A tryptophan on the target, an ATP-binding protein from Streptomyces, stands out in a site made of hydrophobic helix surfaces, charged side chains and a glycine-rich loop. The binder is a nanobody.

Target sequence: MTTTVLDQSLSRIGWPGAAAREATRAFLARAARLRAPARDGSMDDVLLVVAELVANAIRHTDGPSSLHLELLDDAVDVCVSDPSPRPPEPRTPRTDGTGGWGWFMIQRLATHIRIRPAAGGGKIICAELPW

Starting nanobody: EVQLVESGGGLVQPGGSLTLSCAASGFTISNLVMAWYRQAPGKKRELVAGIYGSYLEYYMDSVKGRFTISRDNAKNSVYLQMNSLRAEDTAVYYCAAYDFLSSSGGSPTYYWGQGTLVTVSS

Here is the predicted structure of the unmutated complex.
């Protein structure tokens, strides 16, 4: 059974998502004081996942996006909601160099990914990363 | 000035080996996705391999088991060890860096090198 040690939510994340990144850094600094991250790169991994999930939501949304961060017993859980039901991009990076690394990275960095329909027709994407 | 410089290309016989190097200057690679792309004459550029951190690696199917990507953060460099080379590996190889965190426009910042030629020929 996992227990919430710390949590934080943001609503109405605007482009370019700077507030989400700043809040995530602050959250992770607090989390690290409560429990050291699993490895030196864990903070950067979470920041990358937040940045990509927020960017994806903003690219596809006609309304506000939200971010929820949660410190669990052995992980940080990141949830981003957006009003778009459109599924994430393909699993592999695009071969022509135009990107596509974001979702590939999320799939490889997260120990657990959940995608749920949201009330009103959008989706919530959650990724659990080692901490 | 931000720069990626590839080296190590050359002429090699089928079955041979080469090590490509990519040295970065003007930015730190440790938090970035680093990748190797290649482009053969008349073909579209294709992703060969990528690395994030010290543990997350990607390889295109045709190079798995033959090529190894690695990085040395102290030297701010990325490498591609190419073994069991085949004629189909002939291409200009490009080093690329993707910075997801510094982008102001929501898209990652991309950095590209000038390329190094690998020719696999009898």
């Amino acid at each position: 059974m996992t227990t919430t040690v710390l949590d934080q939510s943001l609503s109405r994340i605007g482009w370019p998502g700077a507030a989400a990144r700043e809040a995530t850094r602050a959250f992770l600094a607090r989390a690290a004081r409560l429990r050291a991250p699993a490895r030196d790169g864990s903070m950067d991994d979470v920041l990358l996942v937040v940045a990509e999930l927020v960017a994806n939501a903003i690219r596809h949304t006609d309304g506000p996006s939200s971010l929820h961060l949660e410190l669990l017993d052995d992980a940080v859980d990141v949830c981003v909601s957006d009003p778009s039901p459109r599924p994430p991009e393909p699993r592999t990076p695009r071969t022509d160099g135009t990107g596509g690394w974001g979702w590939f990275m999320i799939q490889r960095l997260a120990t657990h990914i959940r995608i749920r329909p949201a009330a009103g027709g959008g989706k919530i994407i959650c990724a659990e990363l080692p901490w | 000035e931000v720069q990626l410089v590839e080296s190590g290309g050359g002429l090699v016989q089928p079955g041979g080996s080469l090590t490509l190097s990519c040295a970065a200057s003007g930015f730190t690679i440790s938090n970035l996705v680093m990748a190797w792309y290649r482009q053969a004459p008349g073909k579209k550029r294709e992703l060969v391999a990528g690395i994030y951190g010290s543990y997350l690696e990607y390889y295109m199917d045709s190079v798995k088991g033959r090529f190894t990507i690695s990085r040395d953060n102290a030297k701010n460099s990325v490498y591609l060890q190419m073994n069991s080379l085949r004629a189909e590996d002939t291409a200009v190889y490009y080093c690329a860096a993707y910075d997801f965190l510094s982008s102001s426009g929501g898209s990652p910042t991309y950095y590209w090198g000038q390329g190094t030629l690998v020719t696999v020929s009898s």

The structures and the shifts in binding described here are computed predictions, with no measurement behind them. Each design modifies the incumbent, the best so far, and is ranked against it. Changed residues are the nanobody's, and the residues they touch are the target's. Numbering runs sequentially along each chain, without an antibody scheme.

Q: In CDR3, F100 rests on target L48, W101 and G102, while G106 grazes W15, A55 and R59. What do F100W and G106V do?

A: The design ranks about level, so the start stays. W100 lies against L48 and A51, and V106 against W15, perhaps exchanging comparable hydrophobic contacts.

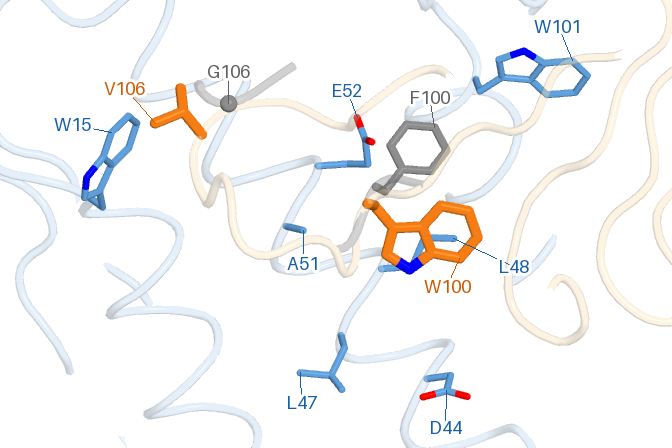
F100W and G106V appear near target W15, L48 and W101, with old side chains gray, new ones orange and target residues blue. Dashes in these pictures mark polar contacts in a single prediction; some don't hold up in repeat predictions, and the text doesn't count them.

Q: In CDR2, Y52 hydrogen-bonds to D45 and contacts L48, M105 and L109, while E57 skims R108. How do Y52S and E57R fare?

A: The rank hardly moves, and neither is kept. Serine gives up most of the ring's contacts, but the nanobody shifts and its S54 bonds to D45, which may compensate.

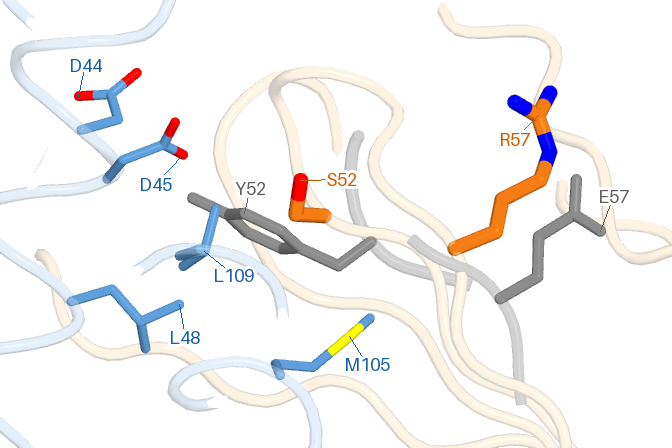
Y52S and E57R are shown with target D45, L48 and M105.

Q: CDR2's L56 meets M105 and R108, and CDR3's L101 meets L47. What about L56E with L101Y?

A: It is roughly a tie, leaving the incumbent in place. E56 forms a salt bridge with R108, and Y101 adds hydrogen bonds to R21 and D44. The cost of stripping water from polar groups may cancel these gains.

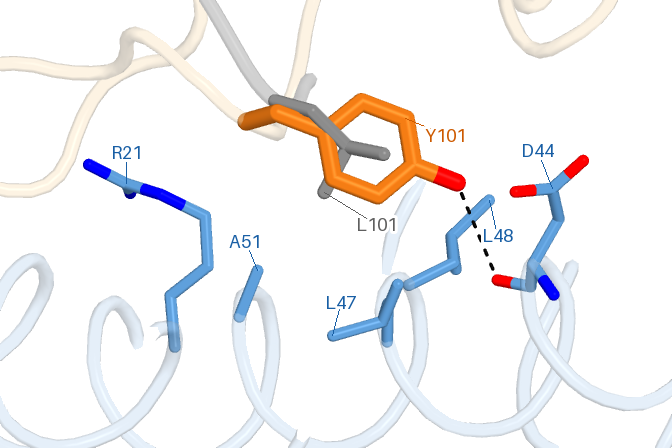
L101Y is drawn beside target R21, D44 and L47.

Q: Y52 bonds to D45, and CDR3's G105 brushes W15. What follows from Y52R and G105A?

A: The design ranks about the same and is set aside. In a shifted pose, R52 pairs with D45 and bonds to the G41 backbone, plausibly offsetting the lost ring packing.

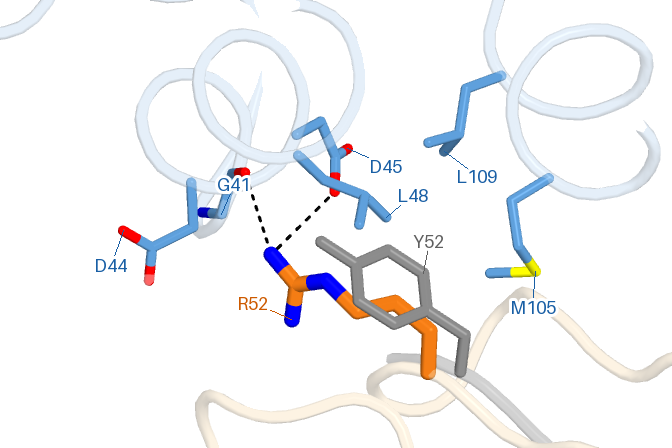
Y52R appears with target G41, D44 and D45.

Q: CDR1's V33 sits against W101 and M105, and G105 lightly touches W15. How do V33T and G105F compare?

A: They rank lower and are dropped. No reliable binding arrangement emerges, so contacts cannot explain the result.

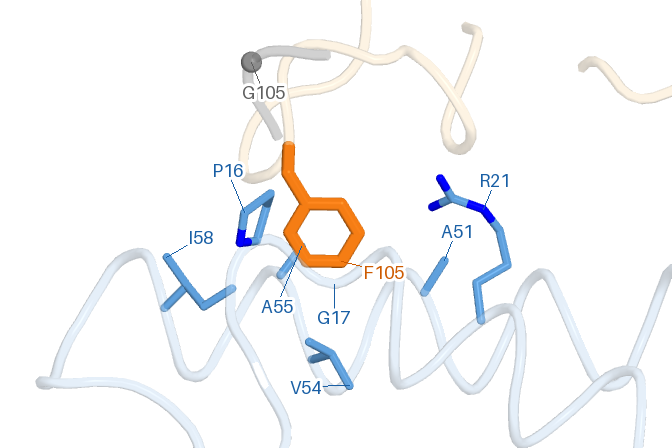
G105F is shown with target P16, R21 and A55.

Q: G106 has only glancing contact with W15, A55 and R59. What does G106L do alone?

A: It ranks higher and becomes the incumbent. Leucine settles against W15, while nanobody Y98 moves from W101 to L48 and E52. Covering hydrophobic surface probably helps, though the rearrangement may contribute.

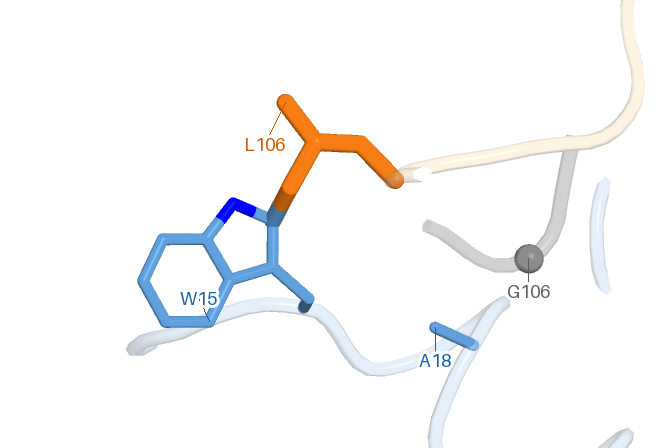
G106L is shown near target W15 and A18, with the old binder overlaid on the new pose.

Q: V33 now contacts L48 and W101, and L106 contacts W15. What happens with V33I and L106G?

A: This pair ranks lower. I33 meets W101 and M105, while glycine leaves W15. Undoing the leucine is a likely cost, but isoleucine may add to it.

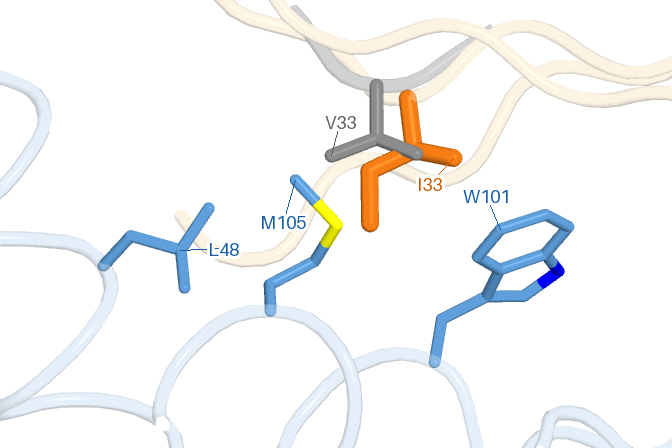
V33I is drawn among target L48, W101 and M105.

Q: V33 lies on L48 and W101, and the backbone of CDR3's S102 bonds to R21. What if V33I comes with S102Y?

A: The result ranks lower. I33 again meets W101 and M105, and Y102 scarcely reaches R21. Position 33 may be sensitive to shape, although no design changes it alone.

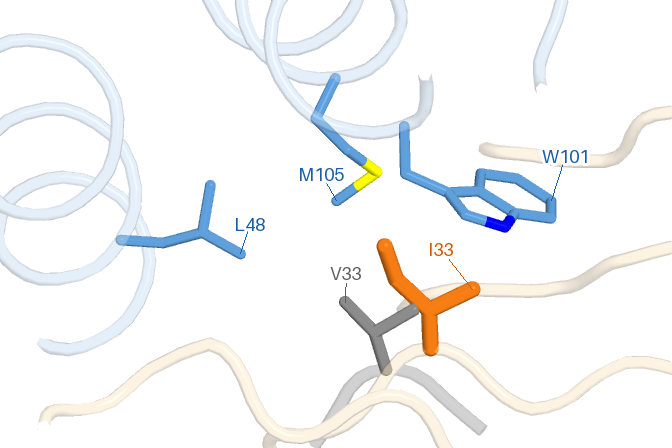
V33I appears against target L48, W101 and M105.

Q: CDR3's Y98 touches L48 and hydrogen-bonds to E52, while L106 covers W15. Where do Y98F and L106I land?

A: Lower than the incumbent. The pose shifts, F98 rests on W101, and I106 leaves W15, its backbone bonding to R59. Losing the hydroxyl that reaches E52 could matter, as could the altered packing.

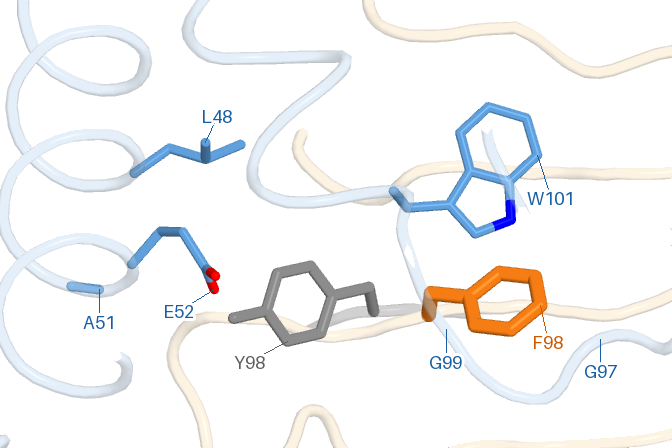
Y98F is shown with target L48, E52 and W101.

Q: L106 leans on W15, and CDR3's P108 on R21. What comes of L106G with P108D?

A: The design ranks lower. In a shifted pose, D108 forms a salt bridge with R59 but sits near the negative E52. Repulsion and the missing leucine are both plausible causes.

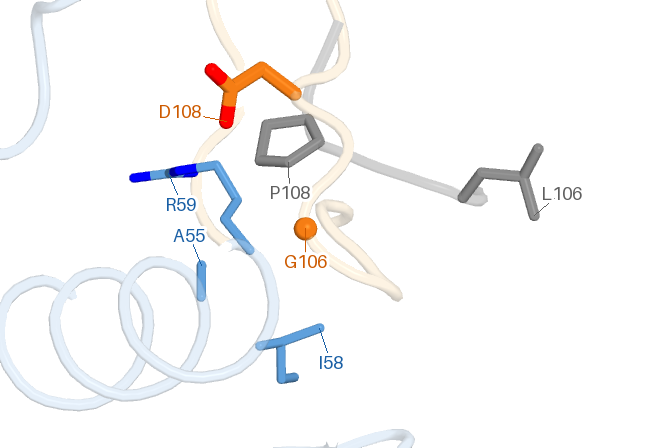
L106G and P108D appear near target A55, I58 and R59, with the old binder overlaid on the new pose.

Q: L106 touches W15, while CDR3's Y110 lies along G97 and T98 and bonds to W101. How about L106S and Y110D?

A: The rank is essentially unchanged, and the incumbent stays. The nanobody shifts, D110 has no lasting contact, and S106 rests on R59 with a backbone hydrogen bond. Leucine appears dispensable in this arrangement.

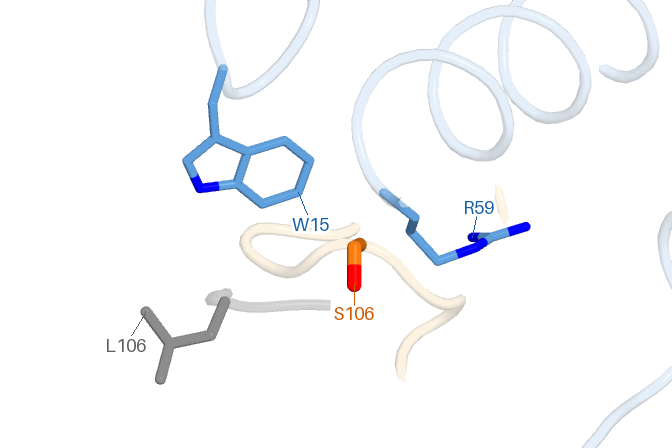
L106S is drawn with target W15 and R59, with the old binder overlaid on the new pose.

Q: CDR3's S103 just reaches R25. Does S103T matter?

A: It ranks about level and is not kept. Threonine contacts E22, apparently too peripheral a gain to count.

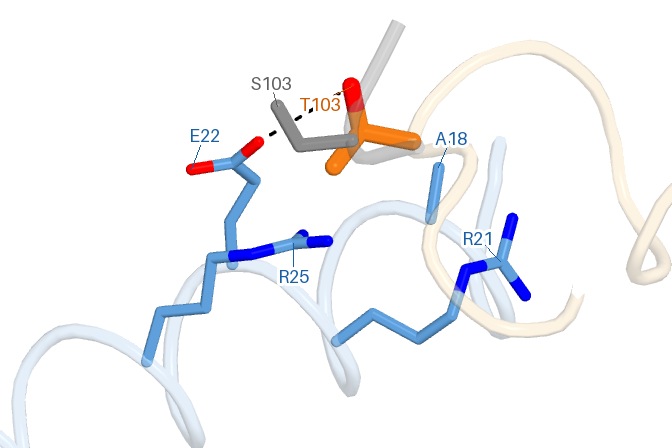
S103T is shown beside target E22 and R25.

Q: With L106 on W15 and P108 on R21, what do L106F and P108D bring?

A: They rank lower. F106 lies on I58 instead of W15, and D108 finds no stable partner. Both designs with P108D fall, hinting that proline's packing or rigidity helps, but both also remove the leucine.

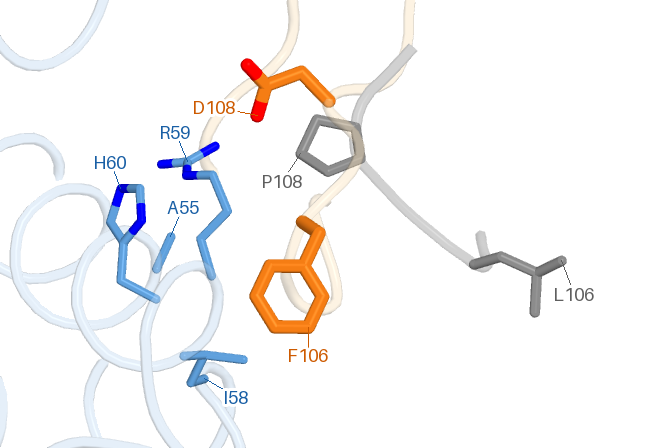
L106F and P108D appear near target I58 and R59, with the old binder overlaid on the new pose.

Q: CDR2's G53 has no consistent contact, while Y110 touches G97, T98 and W101. How do G53R and Y110E fare?

A: The design ranks higher, and both changes carry forward. The pose shifts, with R53 resting on G41 and forming a salt bridge with D44, while E110 only grazes G97. Reaching this acidic patch is the likelier benefit, though neither change is isolated.

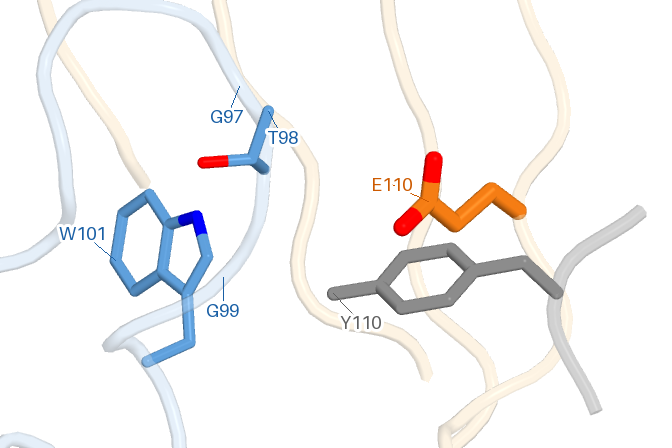
Y110E is drawn with target G97, T98 and W101.

Q: R53 engages G41 and D44, and CDR2's Y58 rests on F104. What about R53Y with Y58K?

A: Together they rank higher, giving a new incumbent. Y53 spreads over D40, G41 and D44 and hydrogen-bonds to D44, while K58 lies against W101 and F104. Broader packing may outweigh the lost salt bridge, with either change contributing.

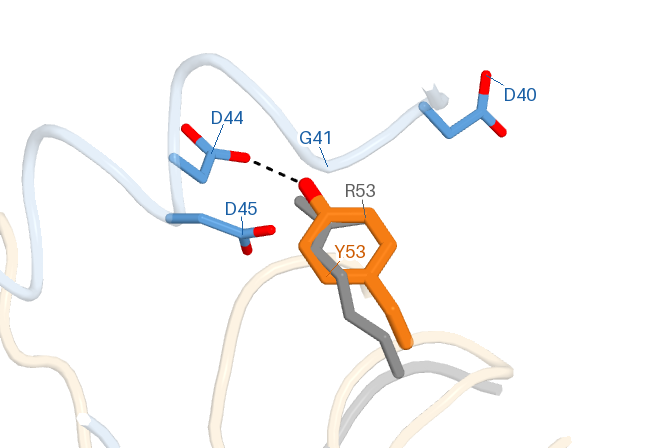
R53Y appears beside target D40, G41 and D44.

Q: Y53 covers D40, G41 and D44, and CDR3's S104 skims W15. What do Y53F and S104D do?

A: They roughly tie with the incumbent, which stays. F53 still meets G41 and D44, and D104 remains marginal. The hydroxyl seems optional, perhaps because nanobody N31 now bonds to D44.

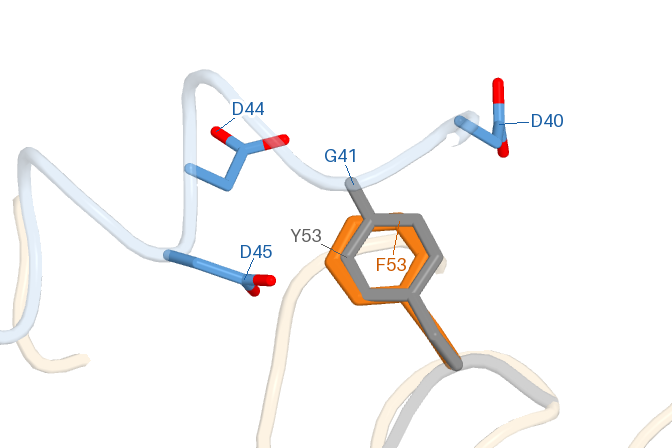
Y53F is shown with target D40, G41 and D44.

Q: G105 brushes W15. What is the effect of G105A alone?

A: The rank holds steady, and glycine is retained. Alanine also only brushes W15, so its methyl probably buries little surface.

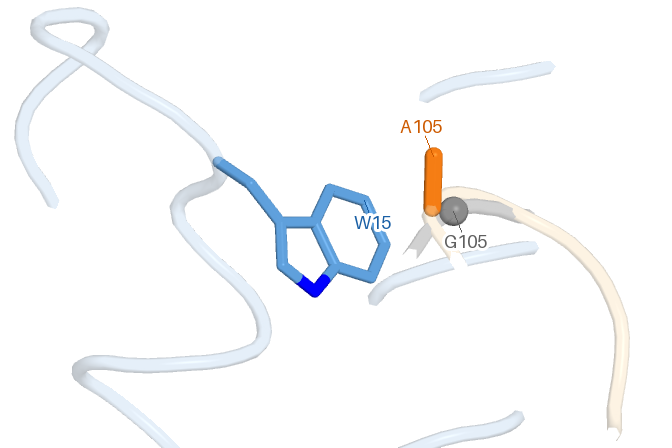
G105A is drawn near target W15.

Q: CDR1's N31 grazes D44, and Y53 lies across D40, G41 and D44. How do N31S and Y53G compare?

A: They rank lower. S31 contacts D44, but G53 has no lasting partner, and nanobody Y55 loses its packing against G41 and D45. Removing the ring is the probable cause.

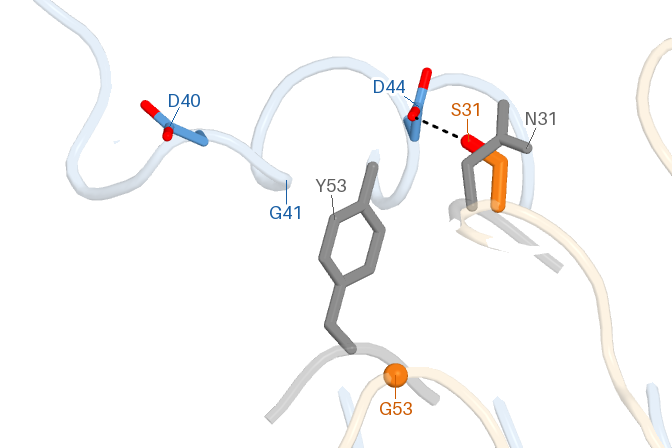
Y53G and N31S appear with target D40, G41 and D44.

The best design overall carries G53Y, Y58K, G106L and Y110E, and ranks far higher than the start in predicted binding, with a confidently modelled interface.

Its sequence: EVQLVESGGGLVQPGGSLTLSCAASGFTISNLVMAWYRQAPGKKRELVAGIYYSYLEKYMDSVKGRFTISRDNAKNSVYLQMNSLRAEDTAVYYCAAYDFLSSSGLSPTEYWGQGTLVTVSS

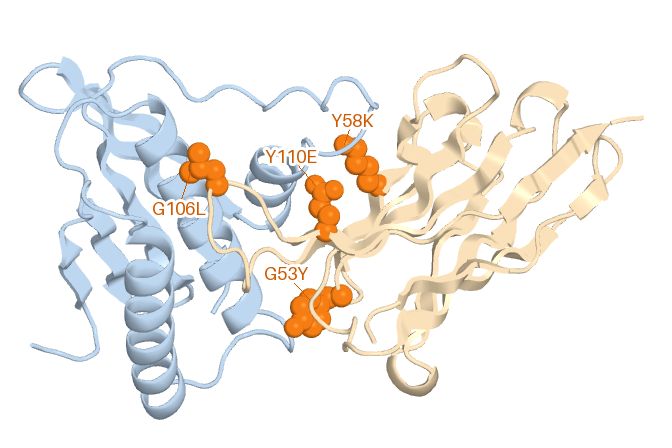
The whole final complex shows the target in pale blue and the nanobody in pale orange, with side chains that differ from the start as orange spheres.

The predictions favor a binder that surrounds target W101 with hydrophobic and aromatic side chains: nanobody V33, Y98 and F100, framework Y37 and L47, and the long chain of K58. In CDR2, Y52 and Y55 hydrogen-bond to target D45, L56 covers the helix bearing M105, and an aromatic ring at position 53 suits target G41 and D44.

Leucine at nanobody 106 is the only change that helps when tried alone, initially meeting target W15 and, in the best design, I58. There nanobody E110 also pairs with target R94, though added salt bridges do not reliably raise the rank. The predictions discourage glycine at nanobody 53 or 106, aspartate at 108, and replacing V33 or Y98, with the caution that this evidence comes mostly from paired changes.